Student: The target is a heme-binding protein from Nocardia, with this sequence: MVLTLDEAHAISARIRSRAAKLGARVTVAVVDEGGHVRVLDRMDGAPPLSARIAPAKAAGVALFHRDGGELQQLQKAWPALFDRIDRLSPAPIVVGAGSRLIRRDGVVLGAVAVSGGRPEQDDECAEFGLATSRSTPDAA

The starting antibody Fv, numbered sequentially along each chain, is: VH: EVQLVESGGGLVQPGGSLRLSCAASGFTFSNYYMHWVRQAPGKGLEWVASIKKFFGLIYYADSVKGRFTISADTSKNTAYLQMNSLRAEDTAVYYCARNNDDSSPYAIAYWGQGTLVTVSS VL: DIQMTQSPSSLSASVGDRVTITCRASQSISYSVAWYQQKPGKAPKLLIYSSFRLQSGVPSRFSGSRSGTDFTLTISSLQPEDFATYYCQQTNSNGIVTFGQGTKVEIK

Predicted starting complex, target first:
């Protein structure tokens, strides 16, 4: 089971729609279970650095199998580990809000991350992008 | 099937101690957040403490910090709440609970039946 | 710590009514909000997680939404079995869990 490109684009589209509603200009990164980029969409006006931060946040979630919020808790508990993680990881890792696991039927398919807004905006966007069709309200 | 069964509640005098147990079955204990959540009679839900044993993560509500200790014994698949220096305001039904899964780690999906702790003279 | 303020504290409604319960976080939060139903003498039951997502086995008349620090639980068509108290809940980056004070829904 793998995350298809079409599914990754759908996640990105929902995120970018919510970001626009919030007045935020963001970059969305969707990565596979190994932390490799499937989709990287930078909205017009999103800060250039967000194009590097979003995939790094998503890679951290994918490689740890933990959402960004839990990674923040782990970073606070074990700061020495996270000070060294870039040297141990095959890809850059950033810990921060706005990054979530993509899981289907108990299987990790990858991760999504959002950068460029305030931390809470990035997280709201990521959360909305992963809402399911059965329980997904159209927030527009 | 996930099951959580609390035990150890009862009547205790102020200043006394009790140890609550939460026997868990149907899952690998150490990889989940285990919570104690209490509810005083006629009142709302109040979180007390959490443990995720695998990562050594332990958290307490300010109202119990220094008096209560959460722990877990993976060999017995059991979480514990040691309650010391009990006060009248600690009177509540105490629920043991577990988080949903890795994709929703902060949602509390599984709850025990609760055990009543009464602190009075 | 983040405080979660629910409104209203109670409401009365008829079967078939649309019911909305709001929970406001005292500051911006980076994590999911969950919603619970509790009937008298029973443990809470998870309804909504990650602000929007319906828990398995929960009827589709329940839905959740989020706008900034405002979170909403909606029951699109109230049923007799929906008489209960409802709570929102968040967890912050320090692992602190906070519940709202609850909303009692009474069926006329």
């Amino acid at each position: 089971m793998v995350l298809t490109l079409d599914e990754a684009h759908a996640i990105s589209a929902r995120i970018r729609s919510r970001a626009a509603k919030l007045g935020a200009r963001v970059t969305v990164a969707v990565v596979d279970e190994g932390g490799h980029v499937r989709v990287l969409d930078r909205m017009d006006g999103a800060p250039p650095l967000s194009a590097r931060i979003a995939p790094a946040k998503a890679a951290g979630v994918a490689l740890f199998h933990r959402d960004g919020g839990e990674l923040q808790q782990l970073q606070k508990a074990w700061p020495a580990l996270f000070d060294r993680i870039d040297r141990l990881s095959p890809a850059p890792i950033v810990v921060g809000a706005g990054s979530r696991l993509i899981r289907r039927d108990g299987v990790v398919l990858g991760a999504v991350a959002v950068s460029g807004g305030r931390p809470e905006q990035d997280d709201e966007c990521a959360e909305f992008g992963l809402a399911t069709s059965r329980s997904t309200p159209d927030a527009a | 099937e996930v099951q959580l069964v609390e035990s150890g509640g009862g009547l205790v005098q102020p200043g006394g101690s009790l140890r609550l147990s939460c026997a868990a079955s149907g899952f690998t204990f150490s990889n989940y957040y285990m919570h104690w959540v209490r509810q005083a009679p006629g009142k709302g839900l109040e979180w007390v403490a959490s443990i995720k044993k695998f990562f050594g993560l332990i958290y307490y509500a300010d109202s119990v910090k220094g008096r209560f200790t959460i722990s877990a014994d993976t060999s017995k698949n059991t979480a514990y709440l040691q309650m010391n220096s009990l006060r009248a305001e600690d009177t509540a039904v105490y629920y043991c609970a577990r988080n949903n899964d890795d994709s929703s780690p902060y949602a509390i999906a599984y709850w025990g039946q609760g055990t009543l702790v009464t602190v009075s003279s | 710590d983040i405080q979660m303020t629910q409104s209203p504290s109670s409401l009365s409604a008829s079967v078939g009514d649309r019911v909305t319960i709001t929970c406001r976080a005292s500051q911006s939060i980076s994590y999911s909000v969950a919603w619970y139903q509790q009937k008298p003498g029973k443990a809470p039951k998870l309804l909504i997680y990650s602000s929007f997502r319906l828990q398995s086995g929960v009827p589709s008349r329940f839905s959740g939404s989020r706008s900034g620090t405002d979170f909403t639980l909606t029951i699109s068509s109230l049923q007799p079995e929906d008489f209960a108290t409802y709570y929102c809940q968040q967890t912050n980056s320090n692992g602190i869990v906070t519940f709202g004070q609850g909303t009692k829904v009474e069926i006329k």

Tutor: Every structure here is a computed model, and every binding outcome is a prediction rather than a measurement.

Student: Is the variant with VH P105Y and VL S32N a tighter or looser binder than the start?

Tutor: Far looser, by prediction. VH P105 in CDR-H3 grazes target D67 and E70, and VL S32 in CDR-L1 hydrogen-bonds to target R100. The variant has no reliable pose, so neither change can be singled out.

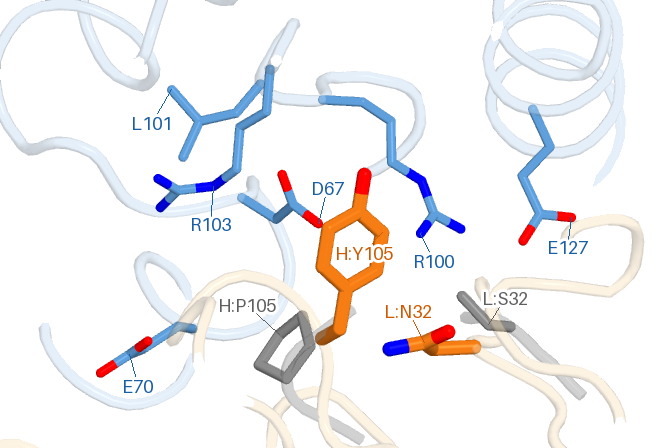
VH P105Y and VL S32N near target D67, E70 and R100, with old side chains gray, new ones orange and target residues blue. Only one of the repeated predictions is pictured each time, with dashes for its possible hydrogen bonds; some don't hold up in repeat predictions, and the text doesn't count them.

Student: Is VL S93N likely to gain or lose affinity?

Tutor: Likely neither. This CDR-L3 residue keeps its backbone hydrogen bond to target K76 but loses the side-chain one, which seems dispensable. The start remains the best design so far.

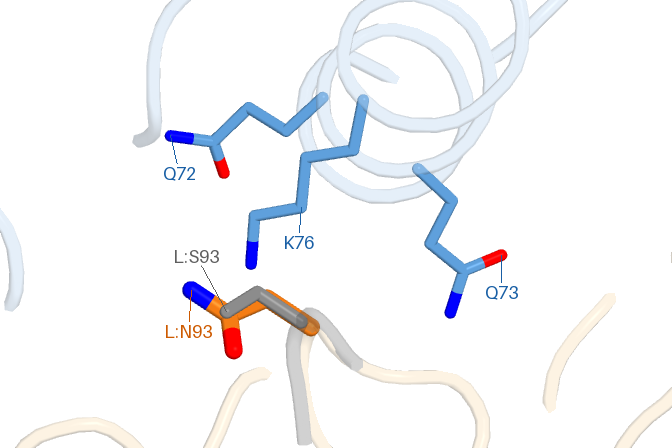
VL S93N beside target Q72, Q73 and K76.

Student: How does VH F55Y alter recognition?

Tutor: Predicted recognition is about unchanged, so phenylalanine stays. In CDR-H2 it packs against target R66 and L74. Tyrosine hydrogen-bonds to R66 and rests against L74 and W78, so either ring appears to serve.

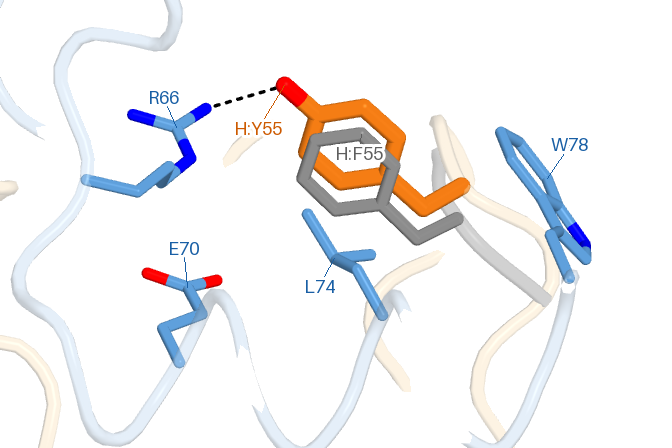
VH F55Y with target R66, L74 and W78.

Student: Does VL F52Y gain or lose affinity?

Tutor: It gains predicted affinity and becomes the best design so far. The CDR-L2 ring still lies against target E127, F128 and A131, and its new hydroxyl reaches target R18. Adding a hydrogen bond while preserving packing probably explains the gain, despite lost CDR-L3 bonds to target Q73 and K76.

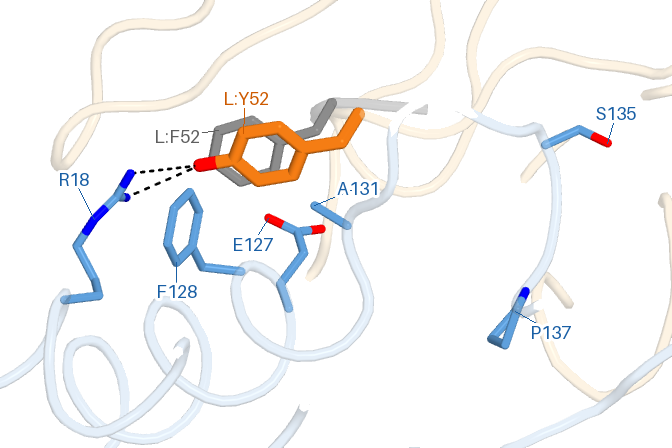
VL F52Y with target R18, E127, F128 and A131.

Student: Do VH L57S and VH Y106W together cost us any binding?

Tutor: Yes, the predicted loss is large, and both are dropped. In CDR-H2, serine gives up leucine's packing on target L74. In CDR-H3, tryptophan still touches target Q73 but lacks tyrosine's hydrogen bonds to Q73 and the E70 backbone. Either loss could matter.

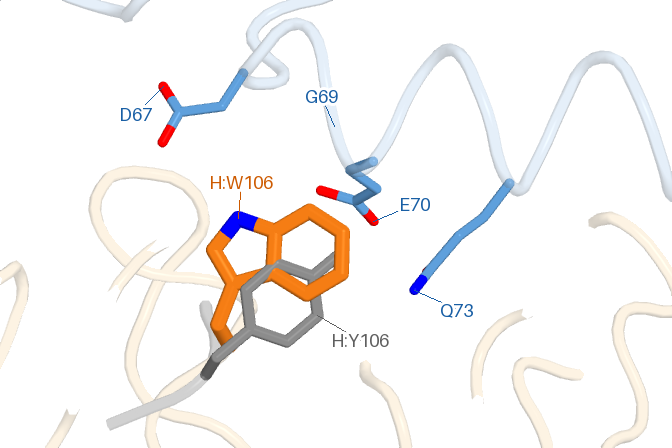
VH Y106W near target G69, E70 and Q73.

Student: Is VH F55A with VL S93G tighter or looser?

Tutor: Much looser in the model, so neither is kept. Alanine loses the ring's packing on target R66 and L74, while VL position 93 makes only glancing contact before and after. The pose shifts, and VH D102 loses its salt bridge to target R66. I suspect the missing ring, though it is not isolated.

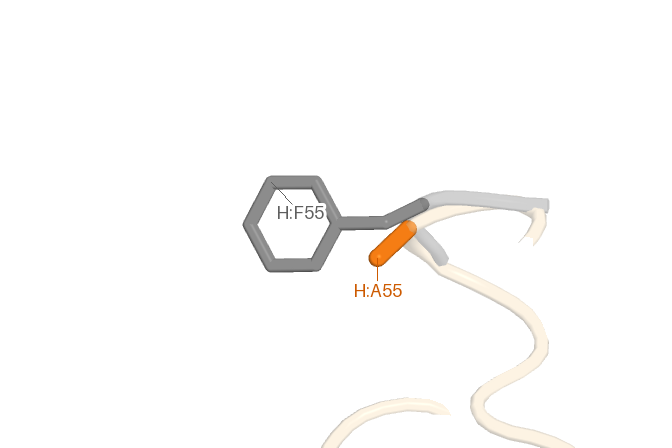
VH F55A, with the old binder laid onto the new pose and no target residue close enough to draw.

Student: Is VL R53N likely to gain or lose affinity?

Tutor: Predicted affinity holds, and arginine stays. This CDR-L2 position swaps a hydrogen bond to the backbone of target L130 for one to that of T132, apparently an even trade.

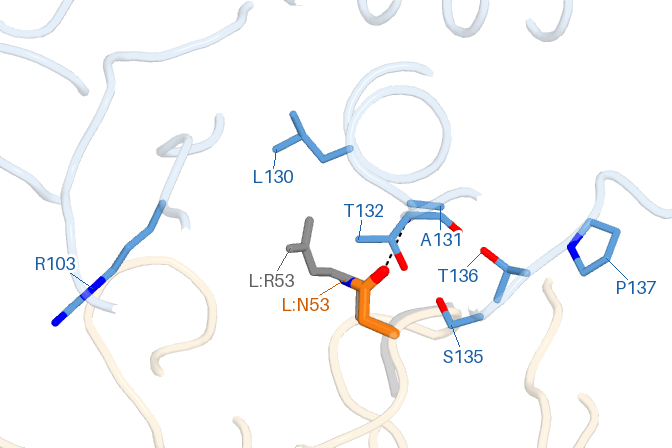
VL R53N near target L130, A131 and T132.

Student: How do VL S51V and VL S93D together alter recognition?

Tutor: Predicted recognition worsens sharply, so both are discarded. Aspartate turns a faint contact into a salt bridge with target K76, but valine in CDR-L2 cannot make serine's hydrogen bond to target E127. Framework residue VL R66 also loses its bonds to target R18 and D123. Those losses may outweigh the new charge pair.

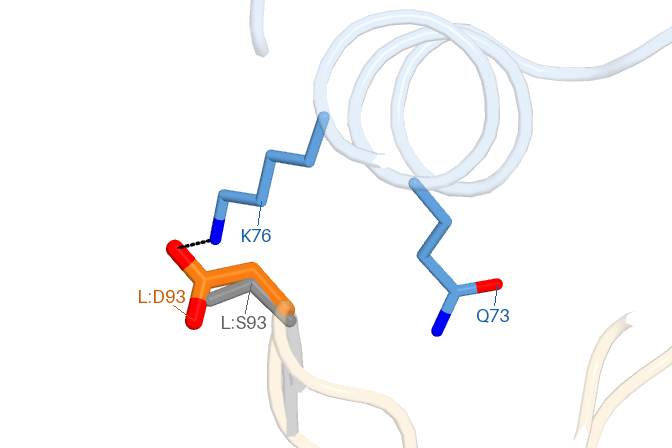
VL S93D beside target Q73 and K76.

Student: Does VH N31D gain or lose affinity?

Tutor: Neither, by prediction, and it is not kept. Neither residue makes steady target contact from this CDR-H1 position, so the added charge seems to have no partner.

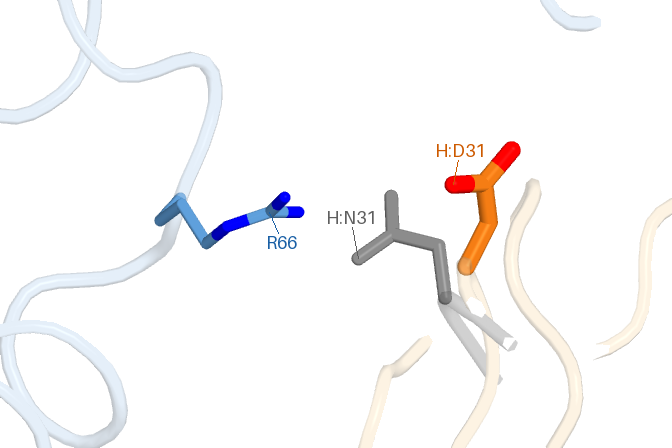
VH N31D with target R66.

Student: Does VH P105F with VL Y31G cost us any binding?

Tutor: No, predicted binding improves, making this the best design so far. In CDR-L1, tyrosine's contacts with target G69 give way to a glycine backbone hydrogen bond to target D123. VL S32 now bonds to target R100 and E127, and VH Y59 to target Q73, though some CDR-H3 contacts go. VH F105 finds no steady contact. Glycine may let its loop settle closer, but the pair shares the credit.

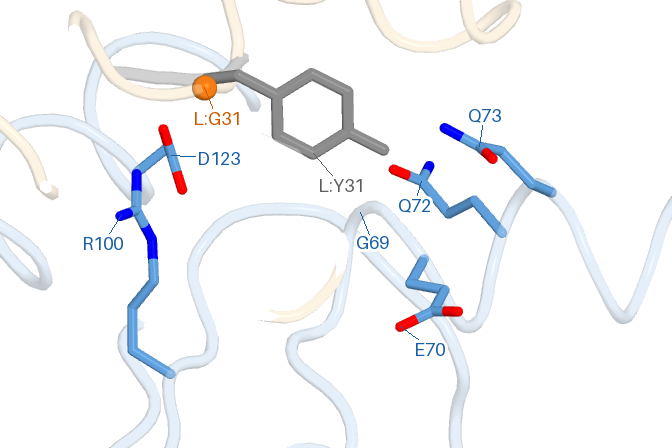
VL Y31G among target G69, R100 and D123.

Student: Is VL G31Y with VL S51T tighter or looser than the best design so far?

Tutor: Far looser, by prediction, so both are dropped. Tyrosine regains target G69, bonds to Q72 and keeps the backbone bond to D123, while threonine preserves the bond to target E127. Yet VL S32 and VH Y59 lose their recently gained hydrogen bonds. A residue can apparently add contacts at its neighbours' expense.

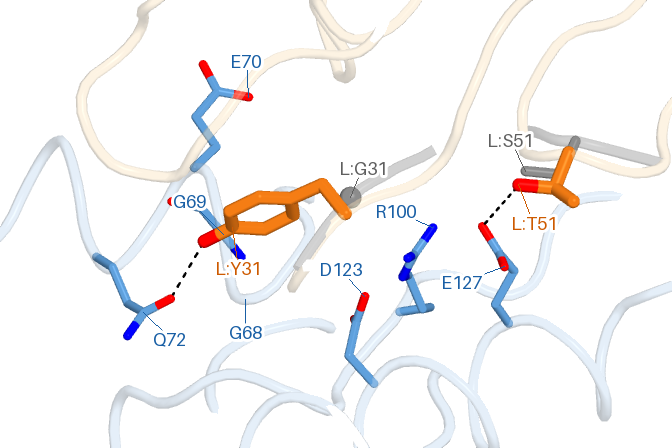
VL G31Y and VL S51T with target G69, Q72, D123 and E127.

Student: Is VL S28N with VL G31N likely to gain or lose affinity?

Tutor: Likely to lose a great deal, and neither stays. In CDR-L1, VL position 28 packs on target E120 either way, but VL N31 loses the backbone bond to target D123 and only brushes the surface. That makes it the likelier cause.

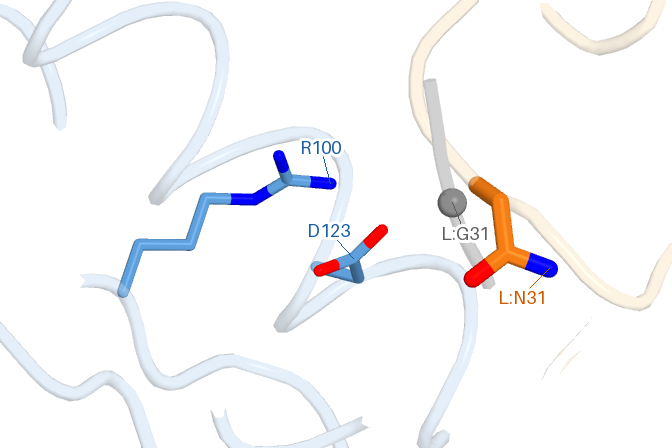
VL G31N near target R100 and D123.

Student: How do VH S104R and VL S93L together alter recognition?

Tutor: Predicted recognition worsens, so neither is adopted. Leucine keeps serine's backbone bond to target Q73. In CDR-H3, arginine replaces a light touch with a salt bridge to target D67, but also sits near target R100, where repulsion may offset the attraction.

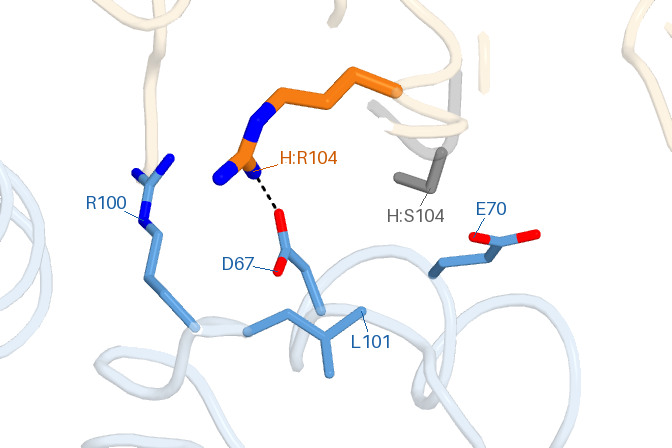
VH S104R with target D67, E70 and R100.

Student: Does VL S30Y with VL S50A gain or lose affinity?

Tutor: Neither; predicted affinity is conserved, and both serines stay. In CDR-L1, tyrosine trades packing on target D123 for A97, P119 and E120, and hydrogen-bonds to E120. VL position 50 hardly reaches target E127 either way. The contacts do not explain why the broader packing brings no gain.

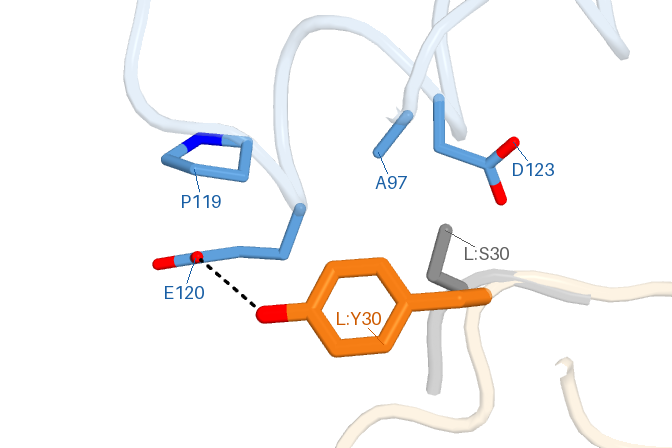
VL S30Y with target A97, P119, E120 and D123.

Student: Do VH S104K and VL S51N together cost us any binding?

Tutor: Yes, a great deal in the prediction, and both are dropped. VH S104 skims target D67 and E70, and VL S51 bonds to target E127. No trustworthy pose emerges to show what their replacements do.

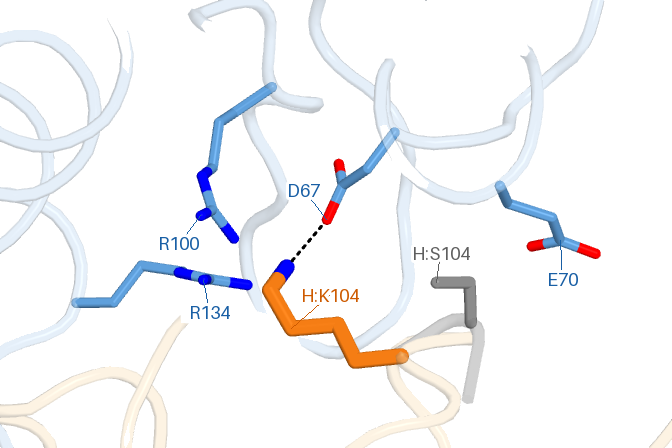
VH S104K near target D67, E70 and R100.

Student: Is VL R53N with VL S93W tighter or looser?

Tutor: Tighter, by prediction, and it becomes the best design so far. Asparagine again switches from the backbone of target L130 to T132. Tryptophan keeps the backbone bond to target Q73 and spreads over G68, G69, Q72, G96 and A97, whose mostly tiny side chains suit a broad ring. CDR-H3 also gains backbone bonds to target R66 and D67. Since VL R53N alone was neutral in an earlier design, tryptophan probably drives the gain.

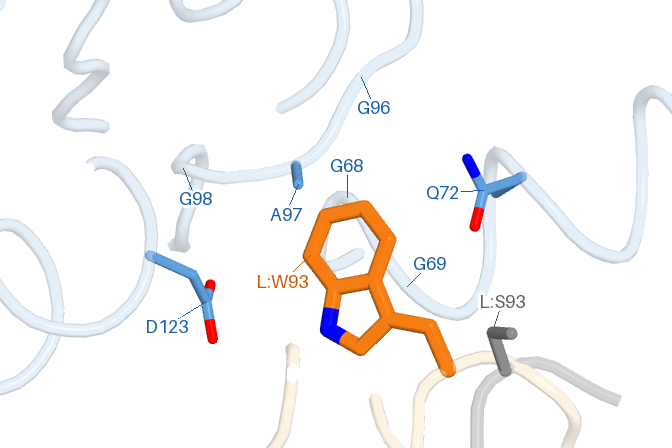
VL S93W with target G68, G69, Q72, G96 and A97.

Student: Is VL G31K likely to gain or lose affinity?

Tutor: Likely to lose heavily, so glycine stays. Its backbone bonds to target R100 and D123 disappear, lysine makes only marginal contact, and CDR-H3 loses contacts with target D67. Despite the acidic residues nearby, close backbone approach seems to matter more than a positive charge.

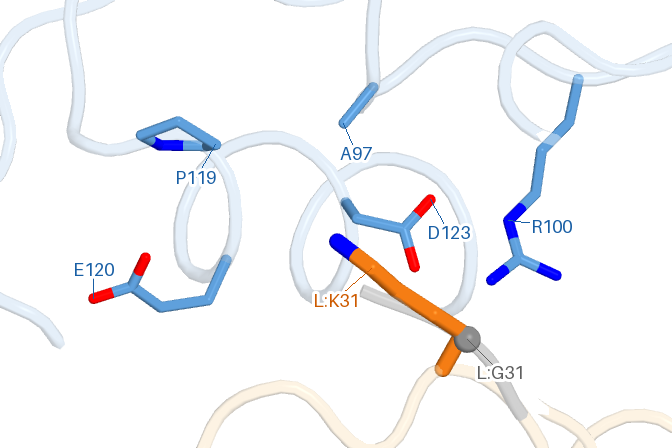
VL G31K near target R100, E120 and D123.

Student: Which design is best overall?

Tutor: The one carrying VH P105F and VL Y31G, F52Y, R53N and S93W, which has a confidently modelled interface and is predicted to bind far better than the start: VH: EVQLVESGGGLVQPGGSLRLSCAASGFTFSNYYMHWVRQAPGKGLEWVASIKKFFGLIYYADSVKGRFTISADTSKNTAYLQMNSLRAEDTAVYYCARNNDDSSFYAIAYWGQGTLVTVSS VL: DIQMTQSPSSLSASVGDRVTITCRASQSISGSVAWYQQKPGKAPKLLIYSSYNLQSGVPSRFSGSRSGTDFTLTISSLQPEDFATYYCQQTNWNGIVTFGQGTKVEIK

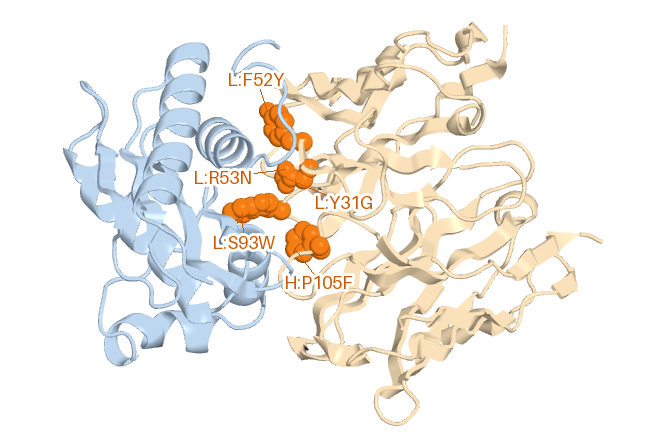
The final complex, with the target pale blue, the binder pale orange and side chains that differ from the start as orange spheres.

Student: What does this target want from a binder?

Tutor: The predictions favor aromatic packing beside small hydrogen-bonding residues. VL Y52 covers target E127, F128 and A131 while reaching R18, and VL W93 covers the patch around target G69 and G96. VH position 55 suits phenylalanine or tyrosine against target L74 and W78. In the final model, VH F105 also packs on target G69, E70 and Q73.

Around target R100, D123 and E127, they favor glycine at VL 31 and serines at VL 32 and 51. Salt bridges support these, from VL R66 to target E127, VH K52 to target E70 and VH D102 to target R103.

They argue against restoring a side chain at VL 31. More tentatively, since these changes came in pairs, they disfavor replacing VL S51, placing a positive charge at VH 104, removing the VH 55 ring, or combining VH L57S with VH Y106W.